# A nanobody against a putative tail assembly protein

The starting design is a 126-residue nanobody that meets its target, a putative tail assembly protein, with all three CDR loops and some framework. Every structure and effect described here comes from a computed prediction of the interface, not from measurement.

Target: MITPSGAVPLLKRPFVHGVWDCWAVCEEWYQREWGLEFESFQRADCWWESADSTSLYEANYAAAGFEQVDTPQRGDMIVMEVGRTAHPNHAGIYLGTEPALPGEDSGVFGPGPFVLHHLYGRPSEVIVYGGPWLQRTRLILRHKEAR

Starting nanobody: QVQLQESGGGLVAAGGSLRLSCAASGNTKRIFALGWYRQAPGKERELVASIILGIFTNYADSVKGRFTISRDNAKNTVYLAMASLKPEDTAVYYCAAALLGRKRDPDNDEIDYEYWGQGTQVTVSS

In silico complex, binder last:
């Protein structure tokens, strides 16, 4: 279960396709905070489909143990559309009003709420969840093992 | 398909309080935003309060500090608690809902409400 060295920081990761991307930061958050393990597949940047895919992401999130909800709680995935794509293509972890990550300074202040995410082409970060991010939101997903 | 049913309207004296309820049925797990609108005779319908994702609230300036919107997710019900009521609050109050998953323009903060209740009358006497 436990690895020998300190965990790699969740914040300020360079974006590396298939290695450090929007899903990777979420998956590691779940592993660290709730001990959840996910089956790894060779897929696009997120565990739902590439730009040519249409409709399998609902089956994929259910298979991974998620269900759709309409009011976020800490640990829910916020699934978003960035740009004008045919489908949602981005996700982050809703943190509620507590932006802190173990051993890391998020660099954000205020009442929140906050999301941990890794946007394509940018460092991973905690953001204030509101404004345009609300308009980009397409799904909110809660894991059956949510704590 | 979401159906909305308002209740709790009535006659109340100025300075009094009232709580409106809006029961939602149907595809309620897809609700992005719930709002209360009101329309006084001869006036345009106006936003009173909204709640987005059950957590972000917004209020018209005319009701800030007197009205509170809240949502009970277990009952799929949104409330409007109205205090310090004034005669100018007299109107038909409507509940409205917008669905999650609908594509929205990220440059436009306006919410397009798709579903509306029948309305409930609130009358505030002097």
């Amino acid at each position: 279960m436990i690895t020998p060295s300190g965990a790699v920081p969740l914040l300020k990761r360079p974006f590396v396709h298939g290695v450090w991307d929007c899903w990777a930061v979420c998956e590691e958050w779940y592993q660290r905070e709730w001990g959840l393990e996910f089956e790894s597949f060779q897929r696009a940047d997120c565990w739902w489909e590439s730009a040519d895919s249409t409709s399998l992401y609902e089956a994929n999130y259910a298979a991974a143990g998620f269900e759709q909800v309409d009011t976020p709680q800490r640990g829910d995935m916020i699934v978003m559309e960035v740009g004008r794509t045919a489908h949602p293509n981005h996700a982050g972890i809703y943190l509620g009003t507590e932006p802190a990550l173990p051993g890391e300074d998020s660099g954000v202040f205020g009442p929140g709420p906050f999301v941990l995410h890794h946007l394509y082409g940018r460092p991973s970060e905690v953001i204030v969840y509101g404004g345009p991010w609300l308009q980009r939101t397409r799904l909110i997903l809660r894991h059956k093992e949510a704590r | 398909q979401v159906q909305l049913q308002e209740s709790g309207g009535g006659l109340v004296a100025a300075g009094g309080s009232l709580r409106l309820s809006c029961a939602a049925s149907g595809n309620t797990k897809r609700i992005f935003a719930l709002g209360w609108y009101r329309q006084a005779p001869g006036k345009e319908r106006e936003l009173v309060a909204s709640i987005i994702l059950g957590i972000f609230t917004n209020y018209a300036d005319s009701v800030k500090g007197r009205f509170t919107i809240s949502r009970d997710n277990a009952k799929n019900t949104v409330y409007l608690a109205m205090a310090s009521l004034k005669p100018e609050d007299t109107a038909v109050y409507y509940c409205a809902a917008a669905l999650l998953g609908r594509k929205r323009d990220p440059d436009n903060d306006e919410i397009d409400y798709e579903y509306w209740g029948q309305g409930t009358q609130v009358t505030v006497s002097s």

Residues are numbered sequentially along each chain, without an antibody scheme. The binder's Phe32 (CDR1) rests on the target's Leu134, while Leu53, Ile55 and Phe56 (CDR2) cover a patch including target Pro72, Tyr94, Pro113 and Tyr129. Framework Arg71 and Asn73 engage target Asp70 and Thr71, and CDR3 reaches target Glu81 and Gln135–Thr137.

Each trial changes the binder and is compared with the reference, the best design so far.

## CDR3 along the target's Gln135–Ile140 stretch

What does R30E/I31S/R104H do to the starting design? Predicted affinity is lower. In CDR1, Arg30 and Ile31 only graze target Gln68 and Asp70, but Arg104 hydrogen-bonds to target Gln135 and the Thr137 backbone. Histidine may be too short for that, though the variant has no reliable pose to check.

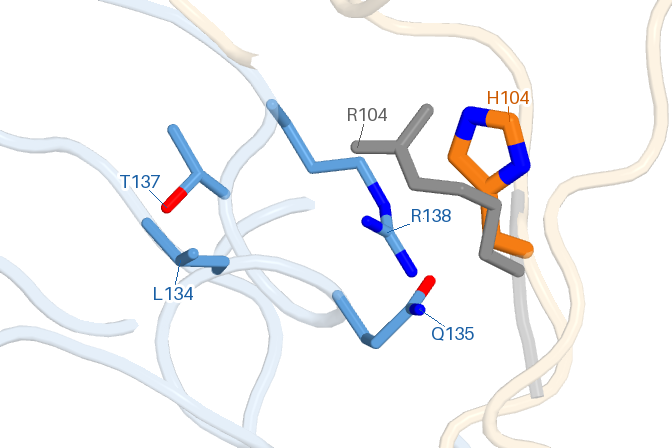
R104H near target Gln135, Thr137 and Arg138, with the old side chain gray, the new one orange and target residues blue. Here and below, any dashes link polar atoms that lie close in one sampled model; the text counts only contacts that most of the models share.

How does L100F/E114D fare? It is predicted to boost binding and becomes the reference. Leu100 merely brushes the target, whereas phenylalanine packs against target Asp70, Arg138, Leu139 and Ile140. Position 114 makes no lasting contact either way, so the broad ring is the likelier cause.

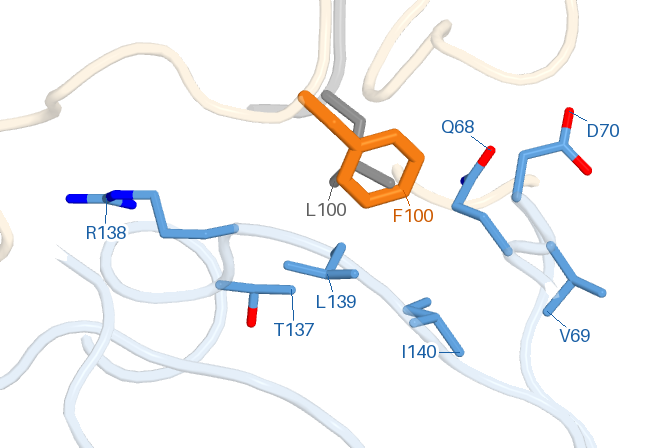
L100F beside target Asp70 and Arg138–Ile140.

## Around the target's Leu134

What follows from F56Q/E110D? The variant is expected to be a weaker binder. Phe56 lies on target Pro113, Tyr129, Gly130 and Leu134; glutamine keeps only Leu134 and adds a hydrogen bond to the Gly131 backbone, apparently a poor trade. The binder also loses its Leu53 bond to target Thr71 and its Lys103 salt bridge to Glu81. Position 110, in CDR3, hardly participates.

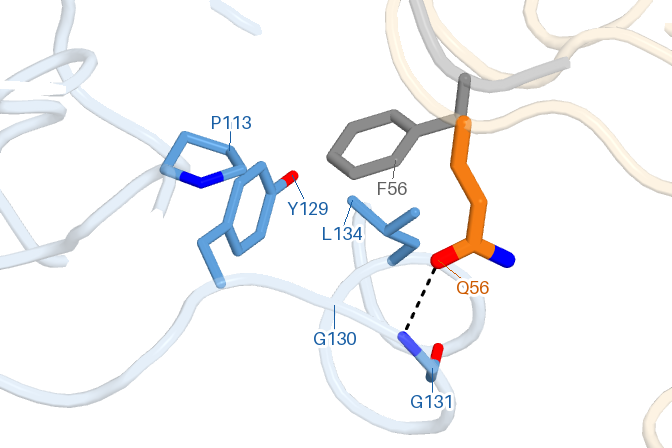
F56Q among target Pro113, Tyr129, Gly131 and Leu134.

What about F32Y/I55L? Predicted affinity is lower. Position 55 sits on target Pro72 with either side chain, while Tyr32 exchanges packing on target Leu134 for a hydrogen bond to its backbone. Nonpolar contact may be worth more here.

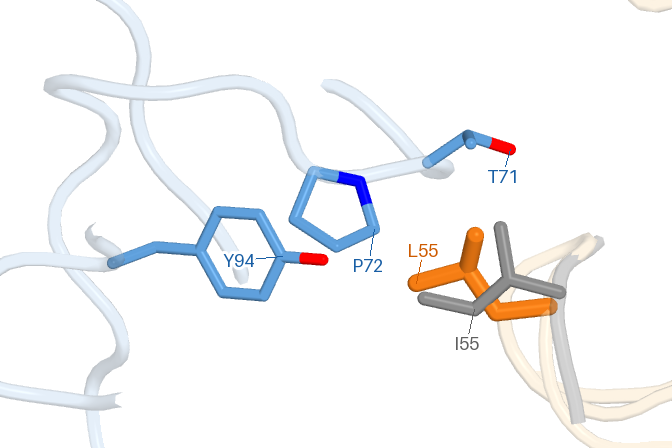
I55L beside target Thr71, Pro72 and Tyr94.

And R30Y/F32L/P106F? This is predicted to diminish binding sharply, and no dependable pose emerges. Alongside the change at peripheral Arg30, it removes the ring lying on target Leu134 and the CDR3 proline lying on target Pro132 and Arg136. Either loss could matter.

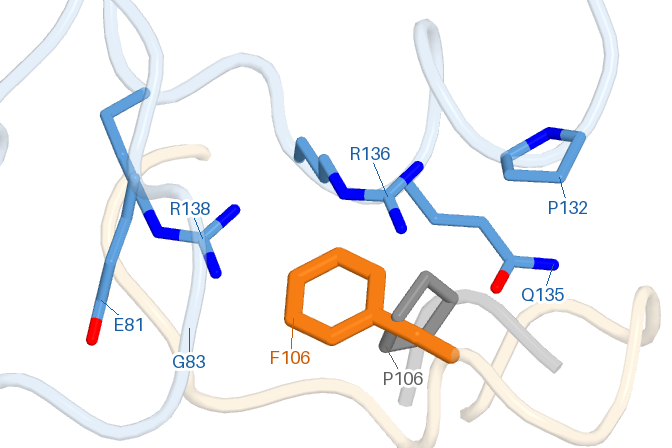
P106F near target Pro132, Gln135 and Arg136.

## Binder position 100 and the surrounding loops

What is the effect of F100R/P106D/I111V? Predicted affinity is much lower. Arg100 forms a salt bridge with target Glu81, but gives up packing on Asp70, Leu139 and Ile140 and puts positive charge beside Arg138, which is probably unfavorable. Asp106 loses the proline's contacts, and position 111 stays marginal.

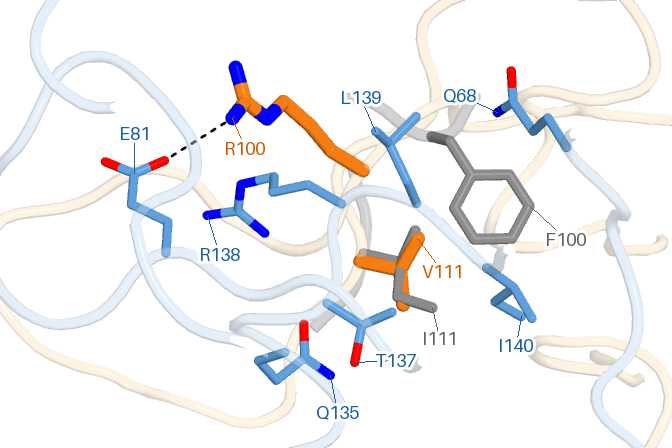
F100R/I111V with target Glu81, Gln135 and Arg138–Ile140.

How does L53G/F100L/P106N compare? It is expected to be a far weaker binder, with an uncertain pose. All three side chains shrink or turn polar, including Leu53, which lies on target Tyr129, Leu134 and Ile140. Returning to Leu100 presumably undoes the earlier gain in packing.

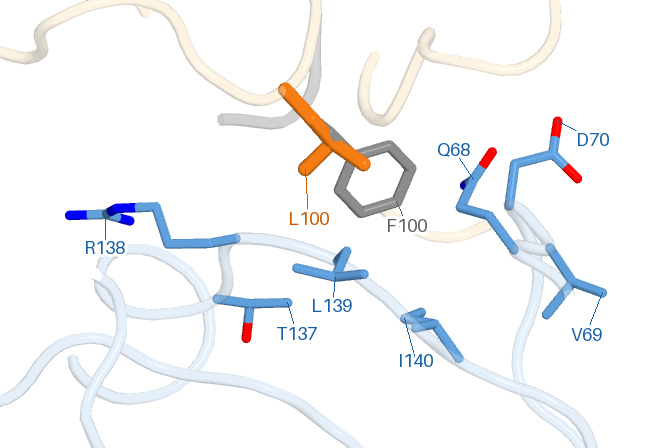
F100L, overlaid on the reference pose, near target Asp70 and Arg138–Ile140.

Where does R30L/F100Y lead? Predicted affinity is far lower. Arg30 only skims target Gln68, and tyrosine simply adds a hydroxyl to the ring beside target Leu139 and Ile140. Without a trustworthy pose, contacts cannot explain the drop.

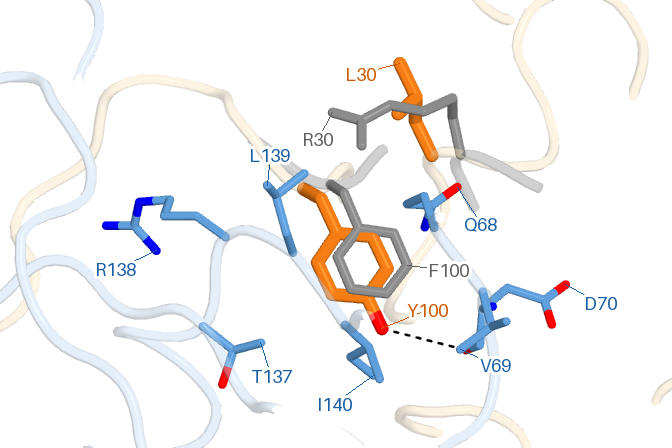
F100Y/R30L with target Gln68, Asp70 and Arg138–Ile140.

What happens with F56Y/F100I/G101L? Binding is predicted to diminish greatly, and the pose is unresolved. Both well-packed phenylalanines are altered, as is Gly101, whose backbone hydrogen-bonds to that of target Arg138. A side chain there might obstruct this close approach.

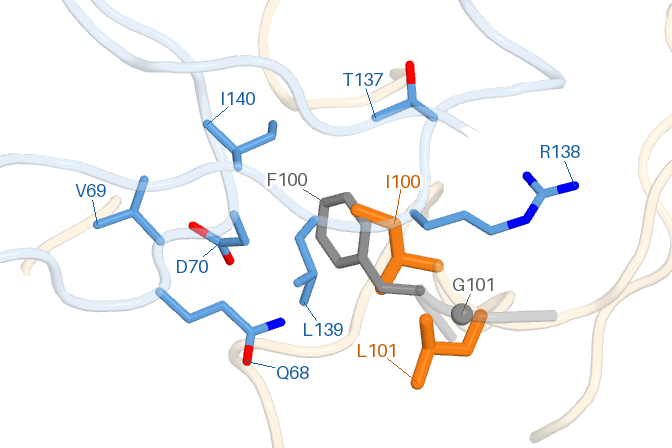
F100I/G101L beside target Thr137–Ile140.

## The hydrophobic contacts of CDR1 and CDR2

What comes of L53F/R104K? A much weaker binder is expected, with no convincing pose. Phenylalanine may crowd Leu53's place among target Tyr129, Leu134 and Ile140. Lysine keeps the positive charge near target Arg138 but lacks the flat arginine tip that can lie against Gln135.

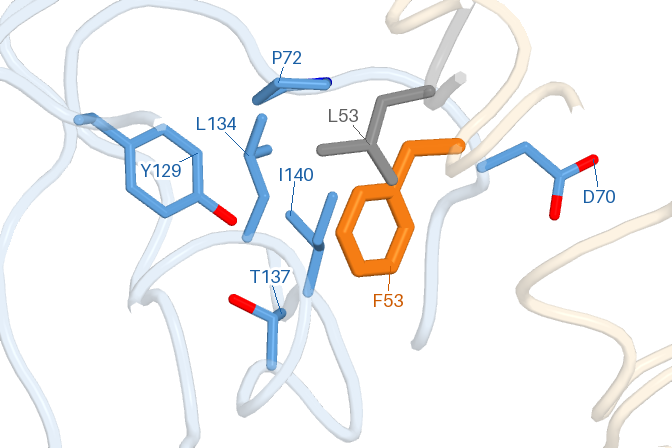
L53F among target Pro72, Tyr129, Leu134 and Ile140.

How about R30W/I31L/F56P? Predicted affinity is much lower, and the placement is uncertain. Positions 30 and 31 have little contact to lose. Proline at 56, however, removes the ring from target Pro113 and Tyr129 and may distort CDR2.

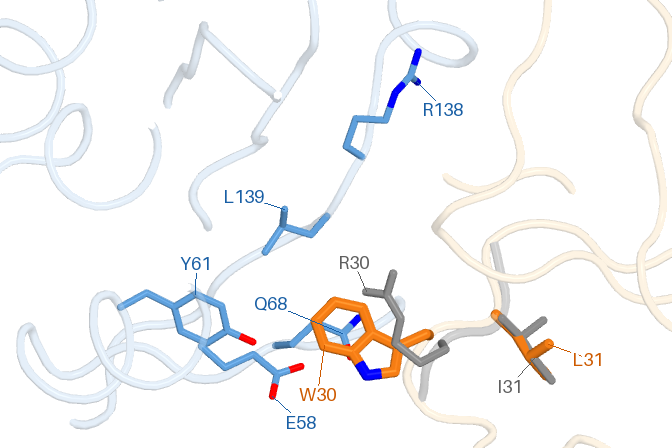
R30W/I31L, overlaid on the reference pose, near target Glu58, Tyr61 and Gln68.

What does F32G/G101Y do? It is predicted to diminish binding severely. Gly32 has no side chain to offer target Leu134, and Tyr101 adds bulk where the binder's backbone meets target Arg138. Both are plausible causes, but no reliable pose confirms either.

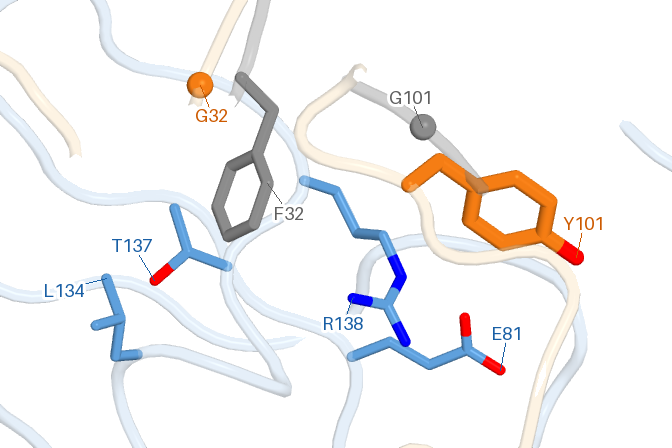
G101Y/F32G with target Leu134, Thr137 and Arg138.

And L53A/N108D? Predicted affinity is about the same, so the reference stays. Ala53 only brushes the target, losing leucine's packing and the backbone bond to target Thr71; position 108 grazes target Gln135 as before. Either Leu53 matters less than its contacts suggest, or a new salt bridge from binder Arg30 to target Glu58 compensates.

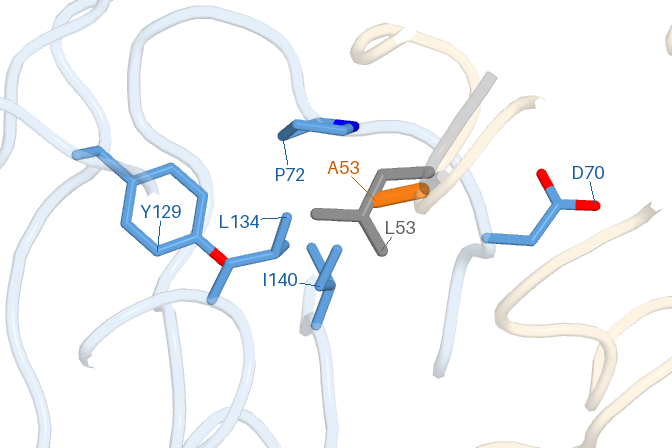
L53A near target Pro72, Tyr129, Leu134 and Ile140.

## Across the target's Asp70, Arg84 and Leu134

How does T28I/I52P/P106S perform? It is expected to be a stronger binder and becomes the reference. Pro52 packs on target Leu134, which isoleucine scarcely reached. Ser106 trades packing on target Pro132 and Arg136 for a hydrogen bond to Arg84, so proline is evidently not required there. Position 28 stays peripheral, and binder Lys103 lets go of target Glu81. No single change can be credited.

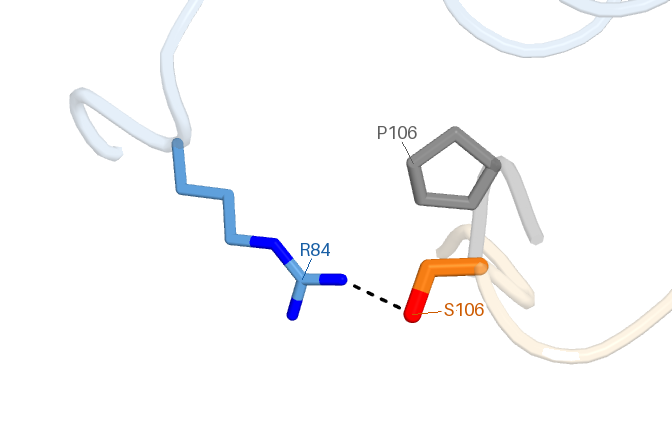
P106S beside target Arg84, with the old binder overlaid on the new pose.

What is the result of G54T/F100Y? Predicted affinity is far lower, with no dependable pose. Gly54 lies at the edge of target Thr71, and branched threonine could strain the CDR2 turn. The ring on target Asp70, Arg138 and Ile140 also gains a hydroxyl, so the cause is unclear.

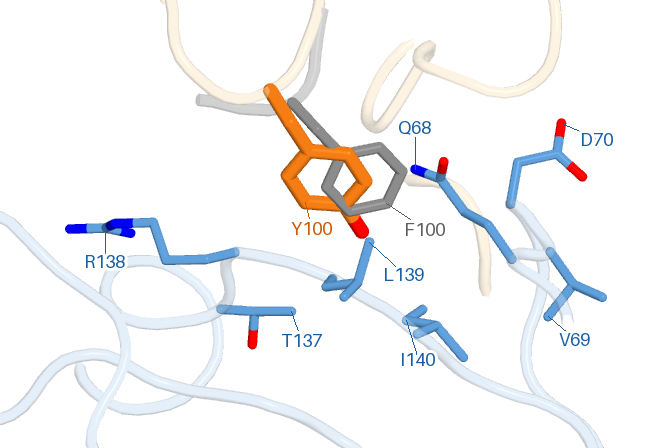
F100Y, overlaid on the reference pose, near target Asp70 and Arg138–Ile140.

What does R30H/R102S bring? The pair is predicted to boost binding and is carried forward as the reference. Where Arg30 only skimmed target Gln68, histidine packs on Gln68 and Asp70 and hydrogen-bonds to Asp70, as the backbone of binder Ile31 now does too. Ser102 makes no lasting contact, but removing an arginine near target Arg138 may ease repulsion.

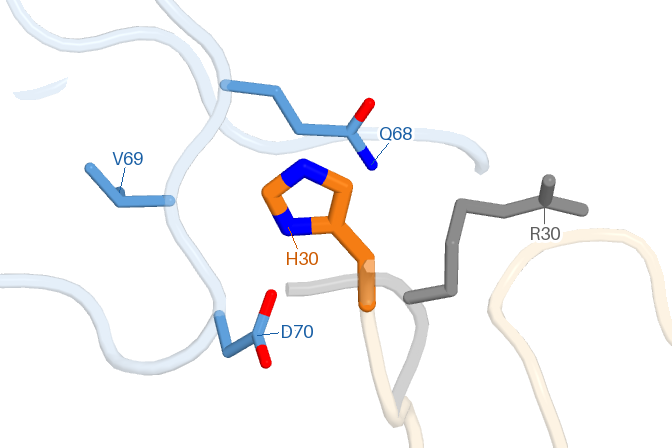
R30H with target Gln68, Val69 and Asp70.

How does P52L/F100Y turn out? Predicted affinity is lower. Tyr100 fits, keeping the packing on target Asp70, Leu139 and Ile140 and bonding to the Asp70 backbone, and Leu52 still meets target Leu134. Yet binder residues 53, 55 and 56 lose contact with target Leu134, Tyr94 and Gly130, respectively, suggesting that CDR2 sits less snugly.

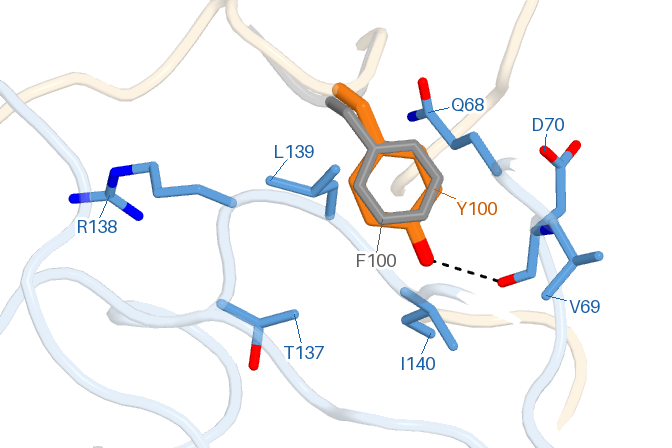
F100Y beside target Asp70, Leu139 and Ile140.

What about F32I/D105S? It is expected to be a far weaker binder, and its pose is uncertain. Asp105, in CDR3, only grazes target Arg84 and Gln135, so the likelier cost is replacing the flat ring on target Leu134 with a branched side chain.

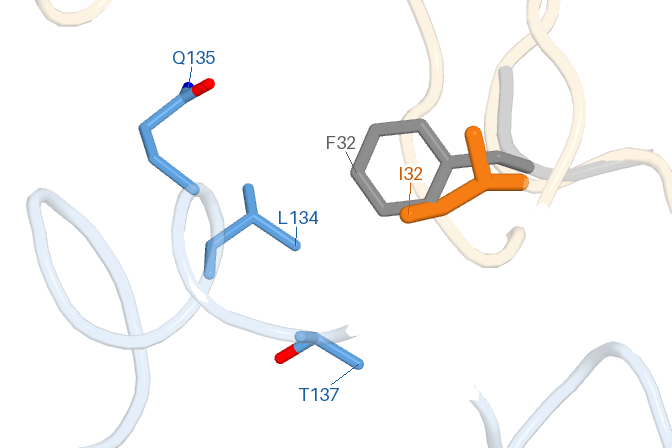
F32I near target Leu134, Gln135 and Thr137.

## The interface as a whole

The best design carries T28I/R30H/I52P/L100F/R102S/P106S/E114D. Its predicted affinity is far higher than the starting design's, and its interface is modelled with confidence.

Final nanobody: QVQLQESGGGLVAAGGSLRLSCAASGNIKHIFALGWYRQAPGKERELVASIPLGIFTNYADSVKGRFTISRDNAKNTVYLAMASLKPEDTAVYYCAAALFGSKRDSDNDEIDYDYWGQGTQVTVSS

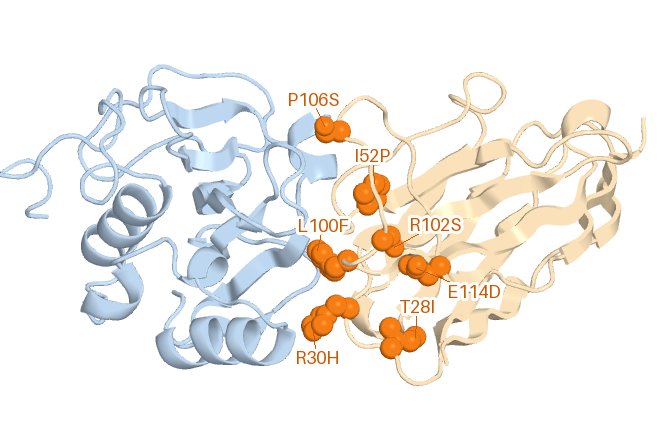
The final complex, with the target pale blue, the binder pale orange and side chains that differ from the start as orange spheres.

The predictions favor nonpolar cover for the target's Leu134 and the surface around Tyr129, supplied by binder Phe32, Pro52 and Phe56, with Leu53 and Ile55 reaching target Pro72. They also favor Phe100 against target Asp70, Leu139 and Ile140. Polar contacts frame this core: binder His30 and the Ile31 backbone bond to target Asp70, binder Asn73 and the Leu53 backbone to Thr71, and binder Arg104 to the backbone of Gln135 and Thr137.

Every variant that replaces Phe32, Phe56, Phe100, Gly101 or Arg104 has lower predicted affinity, even when tyrosine stands in for phenylalanine. Changes always come in groups, so these preferences are inferences. Position 53 seems to tolerate alanine, and position 106 accepts serine. The predictions argue against trading aromatic packing for a hydrogen bond, adding bulk at the binder's Gly54 or Gly101, and bringing more positive charge near the target's Arg138.